# Side-chain chemistry of a minibinder against an Acuticoccus head-tail adaptor protein

A helical binder facing strands and loops must fit an uneven surface. On the head-tail adaptor protein from Acuticoccus, that surface mixes aromatic, aliphatic and charged groups, so the problem is to cover nonpolar patches without burying a charge unpaired. All structures and effects described here are computed predictions and may not reflect real binding.

Target sequence: MITSGQLDKIIEIKALTQAQDEYGAISESWATFATVHAQRLETRTSDFLRASGEGSETVAAFRIRWRPDVSVADRLSCNGDNFEIIEVVELGRRRALELRCRGRV

Starting binder, 88 residues: SNYREAIIHIDKKSSEYLEDLEKEVEELENEGLKEEAEELKKLIDAIKEILEELASGSGNKPASELLTEYRALYTKVTAVLDKIDAAQ

Predicted complex (target, then binder):
Amino acid sequence: MITSGQLDKIIEIKALTQAQDEYGAISESWATFATVHAQRLETRTSDFLRASGEGSETVAAFRIRWRPDVSVADRLSCNGDNFEIIEVVELGRRRALELRCRGRV
Amino acid sequence: SNYREAIIHIDKKSSEYLEDLEKEVEELENEGLKEEAEELKKLIDAIKEILEELASGSGNKPASELLTEYRALYTKVTAVLDKIDAAQ
């Protein structure tokens, strides 16, 4: 269970955003829609590296207060590191989310 | 497209969560935390209004702007809830 004192990091959560100009042309970008406090969880990289077969990705997890609008399609950044959200796990009844991530390091 | 799918997901999840937030407002009032309760209630009302505009499709704003406002309101909700937890 998460407490506010454990949320010592700040993360930006980003969604793929489509913009349409006046001619109907569509462009896509990753836009920050939330900047929130999070707890960064350390993961054992040796286990994940062996399971994945390639050694360039880092598995990390972040816990934030629950909100309805975060999905596996989203990305996040923390202290300059960029991550893809691969799993969103609800902790408790709408108390918190654990965002399990893949990154490029 | 991307916005329509996000709207459907958010509408479904938000209806359930708004009930939880309304219970939180009642608890805050019972605990004497009136400023926090009023702040959260204003956010709940704003979210409900945006969800009604999204569902009806009859508002003056495009769906992308309504979605942006909705997400900003939930960021404020989390900030209020964090403040409440810190006071306890």

Each step makes one or more substitutions in the current lead, the best binder so far, and is judged against it.

## 1. Y17W

Y17 lies on helix 1 of the starting binder, which has no reliable placement on the target and hence no assignable contacts. The predicted verdict on Y17W is a greatly improved binder, which becomes the current lead. W17 rests against target W66 and P68, and its larger ring probably covers this nonpolar patch better than tyrosine can.

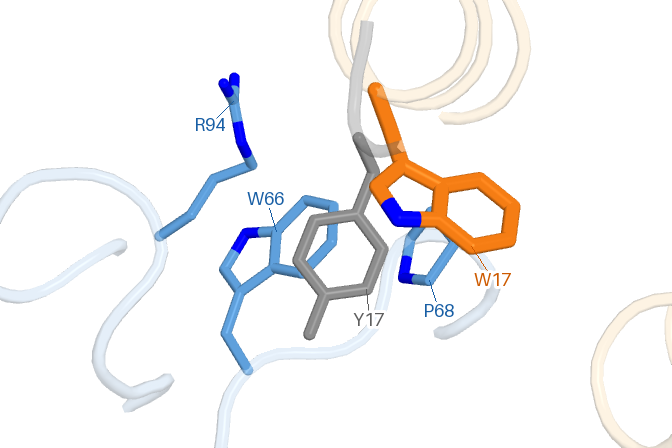
Y17W near target W66, P68 and R94, with the old side chain gray, the new one orange and target residues blue. In every panel, a dashed line is a polar contact in that particular model; the discussion ignores those that don't recur across predictions.

## 2. I10F/K13I/E16T

On helix 1, I10 lies against target D69 and S71, K13 pairs with target E90, and E16 grazes target R94. The modelled interface after these substitutions is much less stable, and they are discarded. No dependable pose remains. Losing the lysine's salt bridge or crowding position 10 could be responsible, but the effects cannot be separated.

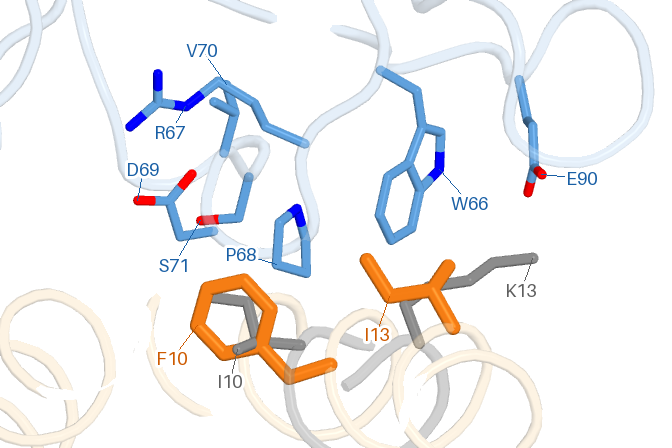
I10F and K13I beside target residues 66 to 71 and E90.

## 3. I10H/D20S/R71K

Besides I10, this step alters D20, which pairs with target R94, and R71 on helix 3. That arginine lies against target F33 and D69, hydrogen bonds to the D69 backbone, and forms salt bridges with D69 and D74. Predicted binding deteriorates sharply, and the current lead stands. The variant has no settled placement, and any of the three changes might explain this.

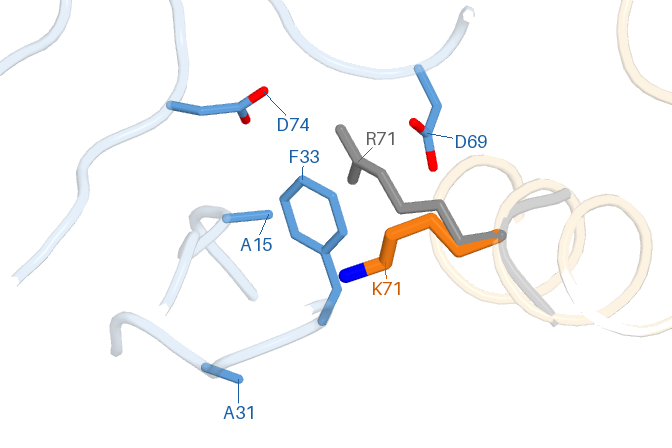
R71K, with the variant laid onto the earlier design's pose, near target F33, D69 and D74.

## 4. R71K

Here only R71 changes, the binder's link to target F33, D69 and D74. For predicted binding, R71K is very harmful and is rejected. Again no convincing pose emerges, so this substitution would suffice to explain step 3. Lysine keeps the charge, which suggests that the site needs arginine's flat guanidinium group and its several hydrogen bond donors.

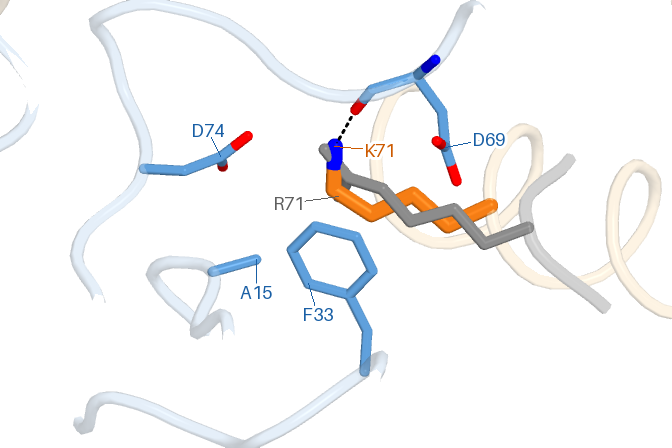
R71K near target A15, F33, D69 and D74.

## 5. S14V

S14, on helix 1, only brushes target P68. The computed verdict is a severely impaired binder, which is set aside. Its position on the target becomes uncertain. A branched valine may not fit so near the proline, although one faint contact is thin evidence.

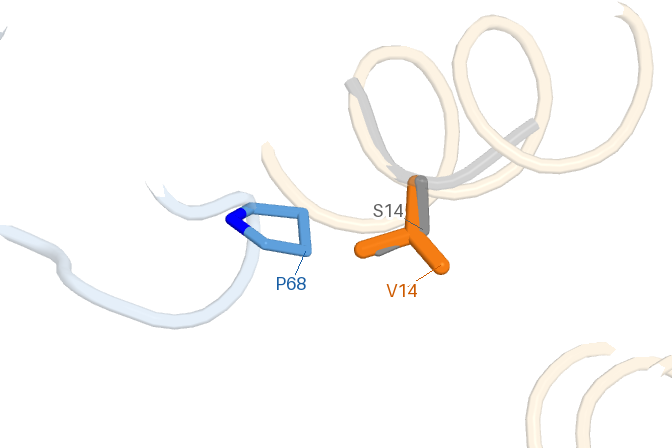
S14V beside target P68, with the variant laid onto the earlier design's pose.

## 6. Y74F/T78D/D82F

On helix 3, Y74 lies against target R67 and P68, while T78 and D82 make no lasting contact. The modelled interface after this change is more stable, and all three substitutions are carried forward.

The pose shifts. F74 meets target P68 and D69, and D78 meets V36. F82 nestles against target S4, L7 and H37, with a backbone hydrogen bond to S4. Binder I10 and K13 reach target P68, giving up S71 and E90 respectively, while W17 leaves P68 and R71 adds a backbone hydrogen bond to target R67. The new aromatic contact at 82 is a plausible cause, but it is not tested alone.

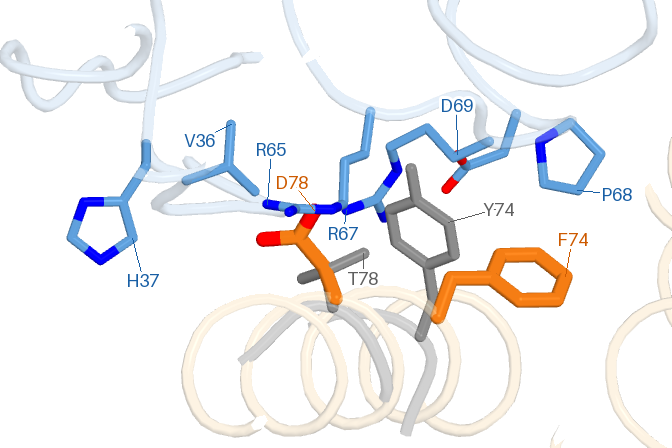
Y74F and T78D, with the old binder laid onto the new pose, near target V36, H37, R65, R67, P68 and D69.

## 7. I10L

I10 now lies against target P68 and D69. Predicted binding improves with I10L, which joins the current lead. Leucine touches the same two residues, while binder K13 gains a hydrogen bond to the target P68 backbone and W17 reaches target R94. The altered shape may let helix 1 settle more comfortably.

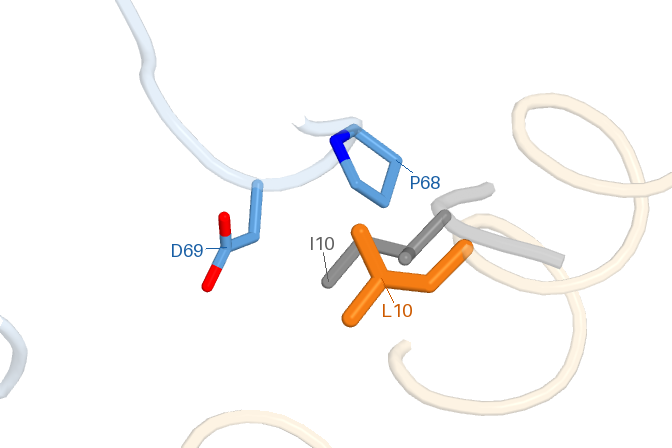
I10L beside target P68 and D69.

## 8. D11V

D11, on helix 1, has no persistent contact with the target. For predicted binding, D11V is strongly detrimental and is dropped. The binder loses its defined pose, which the contacts do not explain.

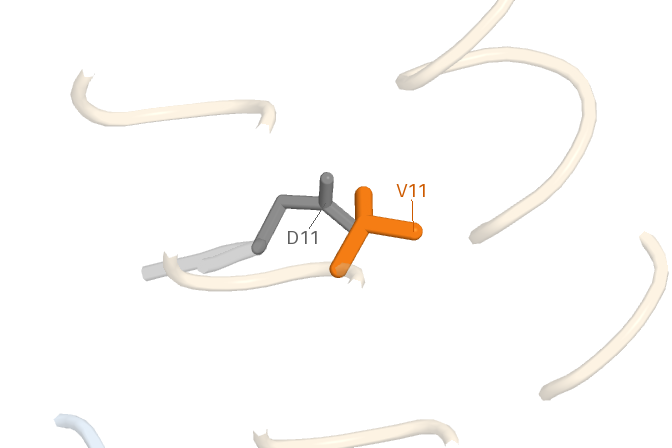
D11V, with no target residue close enough to be drawn.

## 9. E19K/I44V/Y70L

These positions lie on helices 1, 2 and 3 respectively, and none steadily touches the target. The predicted verdict is an improved binder, and all three substitutions are kept. The new residues also stay clear of the target. However, binder K13 gains target W66 and W17 regains P68, while S14 stops packing against P68 and E16 against R94. The benefit seems indirect, perhaps through helix packing, and cannot be assigned to one substitution.

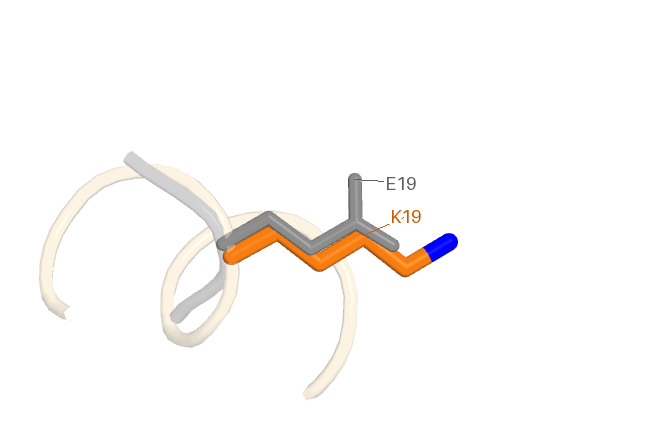
E19K, with no target residue near enough to be drawn.

## 10. R71Y/T75E/A86H

On helix 3, R71 engages target F33, R67 and D69, T75 hydrogen bonds to target R67, and A86 grazes target S4. The interface is predicted to be far less stable, so the current lead is retained. No reliable pose is found. Tyrosine cannot form a salt bridge to D69, a likely cost given step 4, though the other changes may contribute.

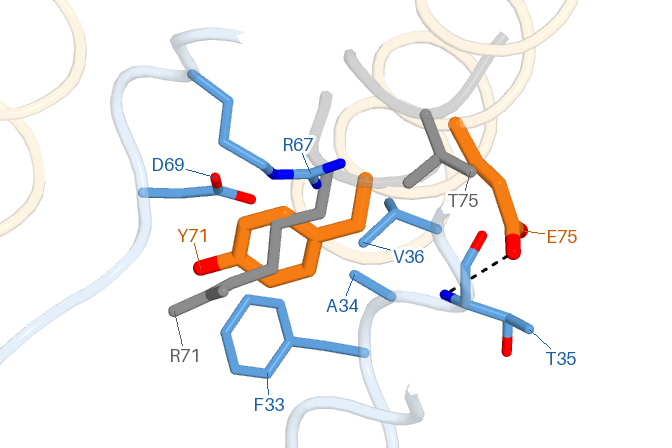
R71Y and T75E near target residues 33 to 36, R67 and D69.

## 11. W17Y/T75D/F82M

W17 covers target W66 and P68, T75 bonds to target R67, and F82 sits against target S4, L7 and H37. Computed binding deteriorates greatly, and the variant is abandoned. It has no well-defined placement. Returning to tyrosine probably undoes the gain of step 1, but the changes at 75 and 82 may share the blame.

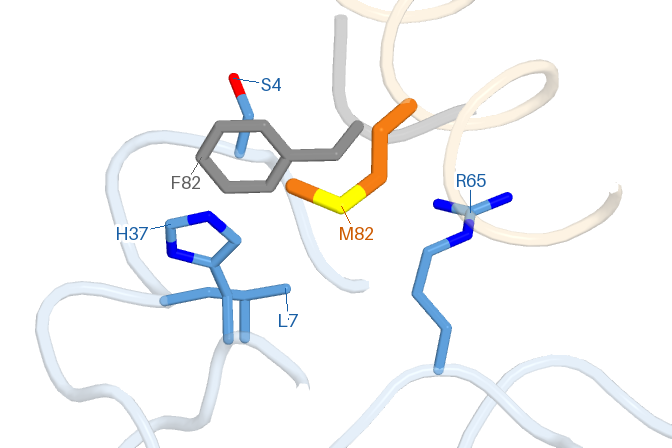
F82M among target S4, L7, H37 and R65.

## 12. E16Q/W17F/F82S

E16 now forms a salt bridge with target R94, while W17 and F82 hold the contacts just described. For predicted binding, the combination is harmful and is not adopted. A pose survives, with F17 still on target W66 and P68 and Q16 resting against R94. S82 hydrogen bonds to target R65 but gives up the phenylalanine's contacts, and binder D85 loses its salt bridge to R65. Smaller side chains and two lost ion pairs could all contribute.

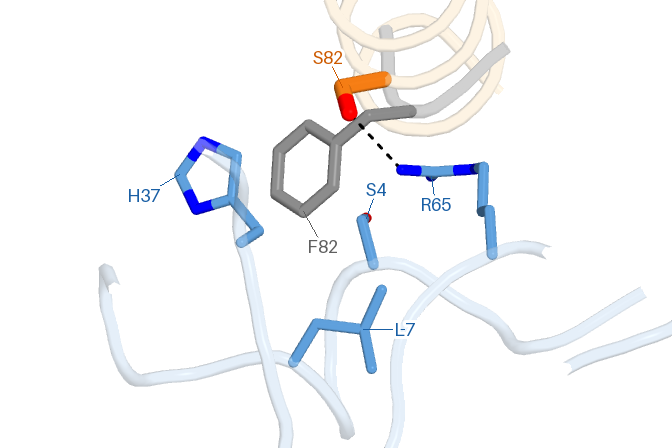
F82S among target S4, L7, H37 and R65.

## 13. D20Y

D20, on helix 1, forms a salt bridge with target R94. The computed verdict is an equivalent binder, so the current lead keeps D20. Tyrosine lies against target R95, while binder K13 gains a backbone hydrogen bond to target R94 and E16 pairs with target R93. These contacts may offset the lost bridge.

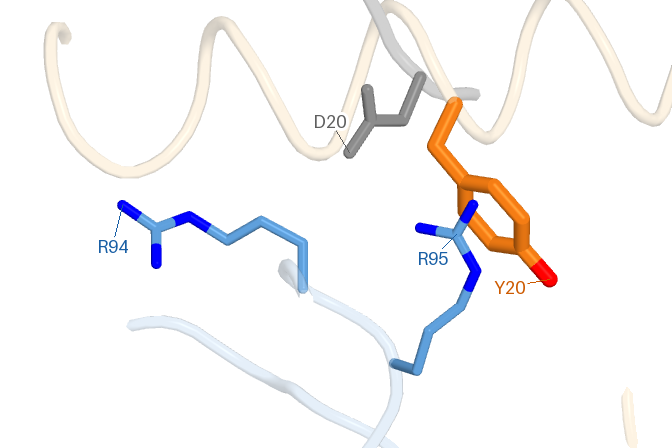
D20Y near target R94 and R95.

## 14. L10V

In the current lead, L10 rests on target P68. The modelled interface after L10V is about as stable as before, and leucine stays. Valine touches target D69 instead, and binder K13 loses its hydrogen bond to the P68 backbone. That bond therefore seems dispensable, and the gain in step 7 cannot simply reflect the removal of a beta-branched residue.

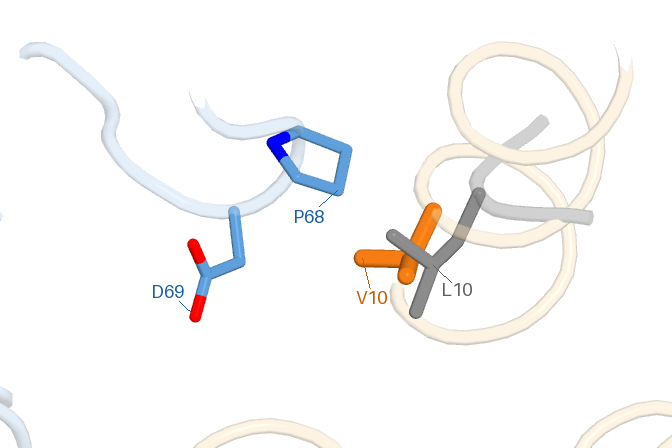
L10V beside target P68 and D69.

## 15. E27K

E27, farther along helix 1, makes no regular contact with the target. Predicted binding remains comparable, and the substitution is not carried forward. Lysine makes no such contact either, so this position is probably too remote for its charge to matter.

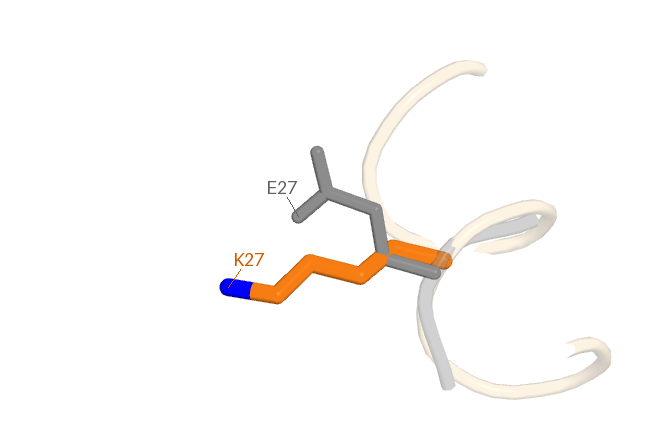
E27K, with no target residue close enough to be drawn.

## 16. R71E/L81S/A86V

R71 engages target F33, R67 and D69, L81 lightly touches target S4 and R65, and A86 brushes S4. For predicted binding, the combination is very harmful and is rejected. E71 keeps the F33 contact and the backbone bond to R67, but puts a negative charge beside target D69. S81 meets target R65, V86 still brushes S4, binder D85 gains target T3, and F82 loses target L7. Repulsion at 71 is the likeliest cause, though it is not isolated.

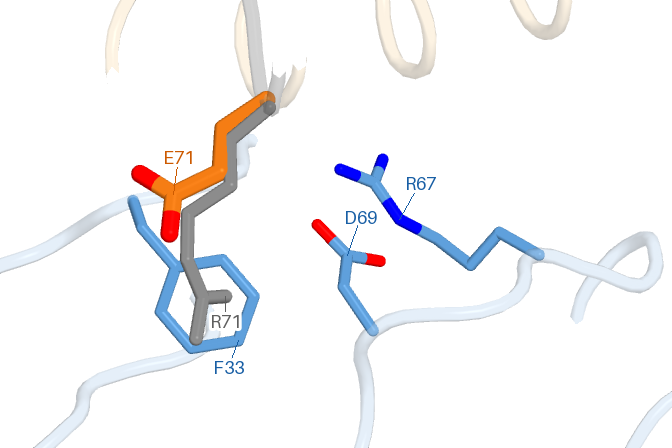
R71E near target F33, R67 and D69.

## What the predictions favor

The best design overall comes from step 9 and carries I10L/Y17W/E19K/I44V/Y70L/Y74F/T78D/D82F. It is predicted to bind far better than the start, with a confidently modelled interface.

Final binder: SNYREAIIHLDKKSSEWLKDLEKEVEELENEGLKEEAEELKKLVDAIKEILEELASGSGNKPASELLTELRALFTKVDAVLFKIDAAQ

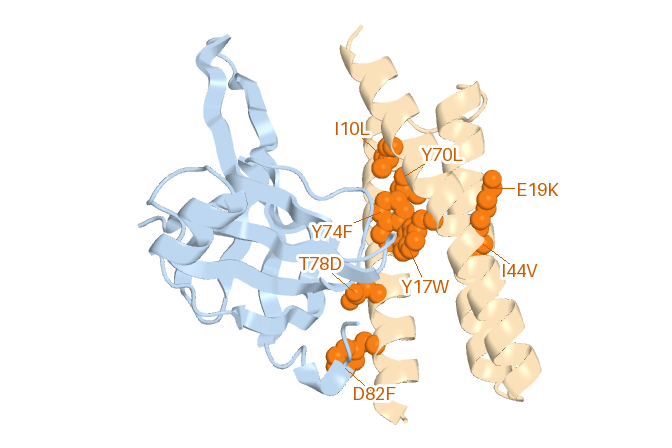
The final complex, with the target pale blue, the binder pale orange and side chains that differ from the start as orange spheres.

The predictions favor two helices meeting around the target's W66 to D69 loop. The clearest preferences are tryptophan at binder position 17, over target W66 and P68, and arginine at 71, between target F33 and D69. Leucine or valine suits position 10, while K13 and F74 help enclose target P68. Phenylalanine at 82, against target S4, L7 and H37, appears useful, although it is only tested in combination, as is D78 against target V36.

Polar contacts complete the interface. Binder E16 and D20 pair with target R94, T75 bonds to target R67, and D85 engages target S4 and R65. Of these positions, 20 also accepts tyrosine.

The predictions argue against replacing R71, even with lysine, against tyrosine at 17, and against valine at 11 or 14. They also suggest keeping negative charge away from target D69 and retaining a large nonpolar side chain at 82.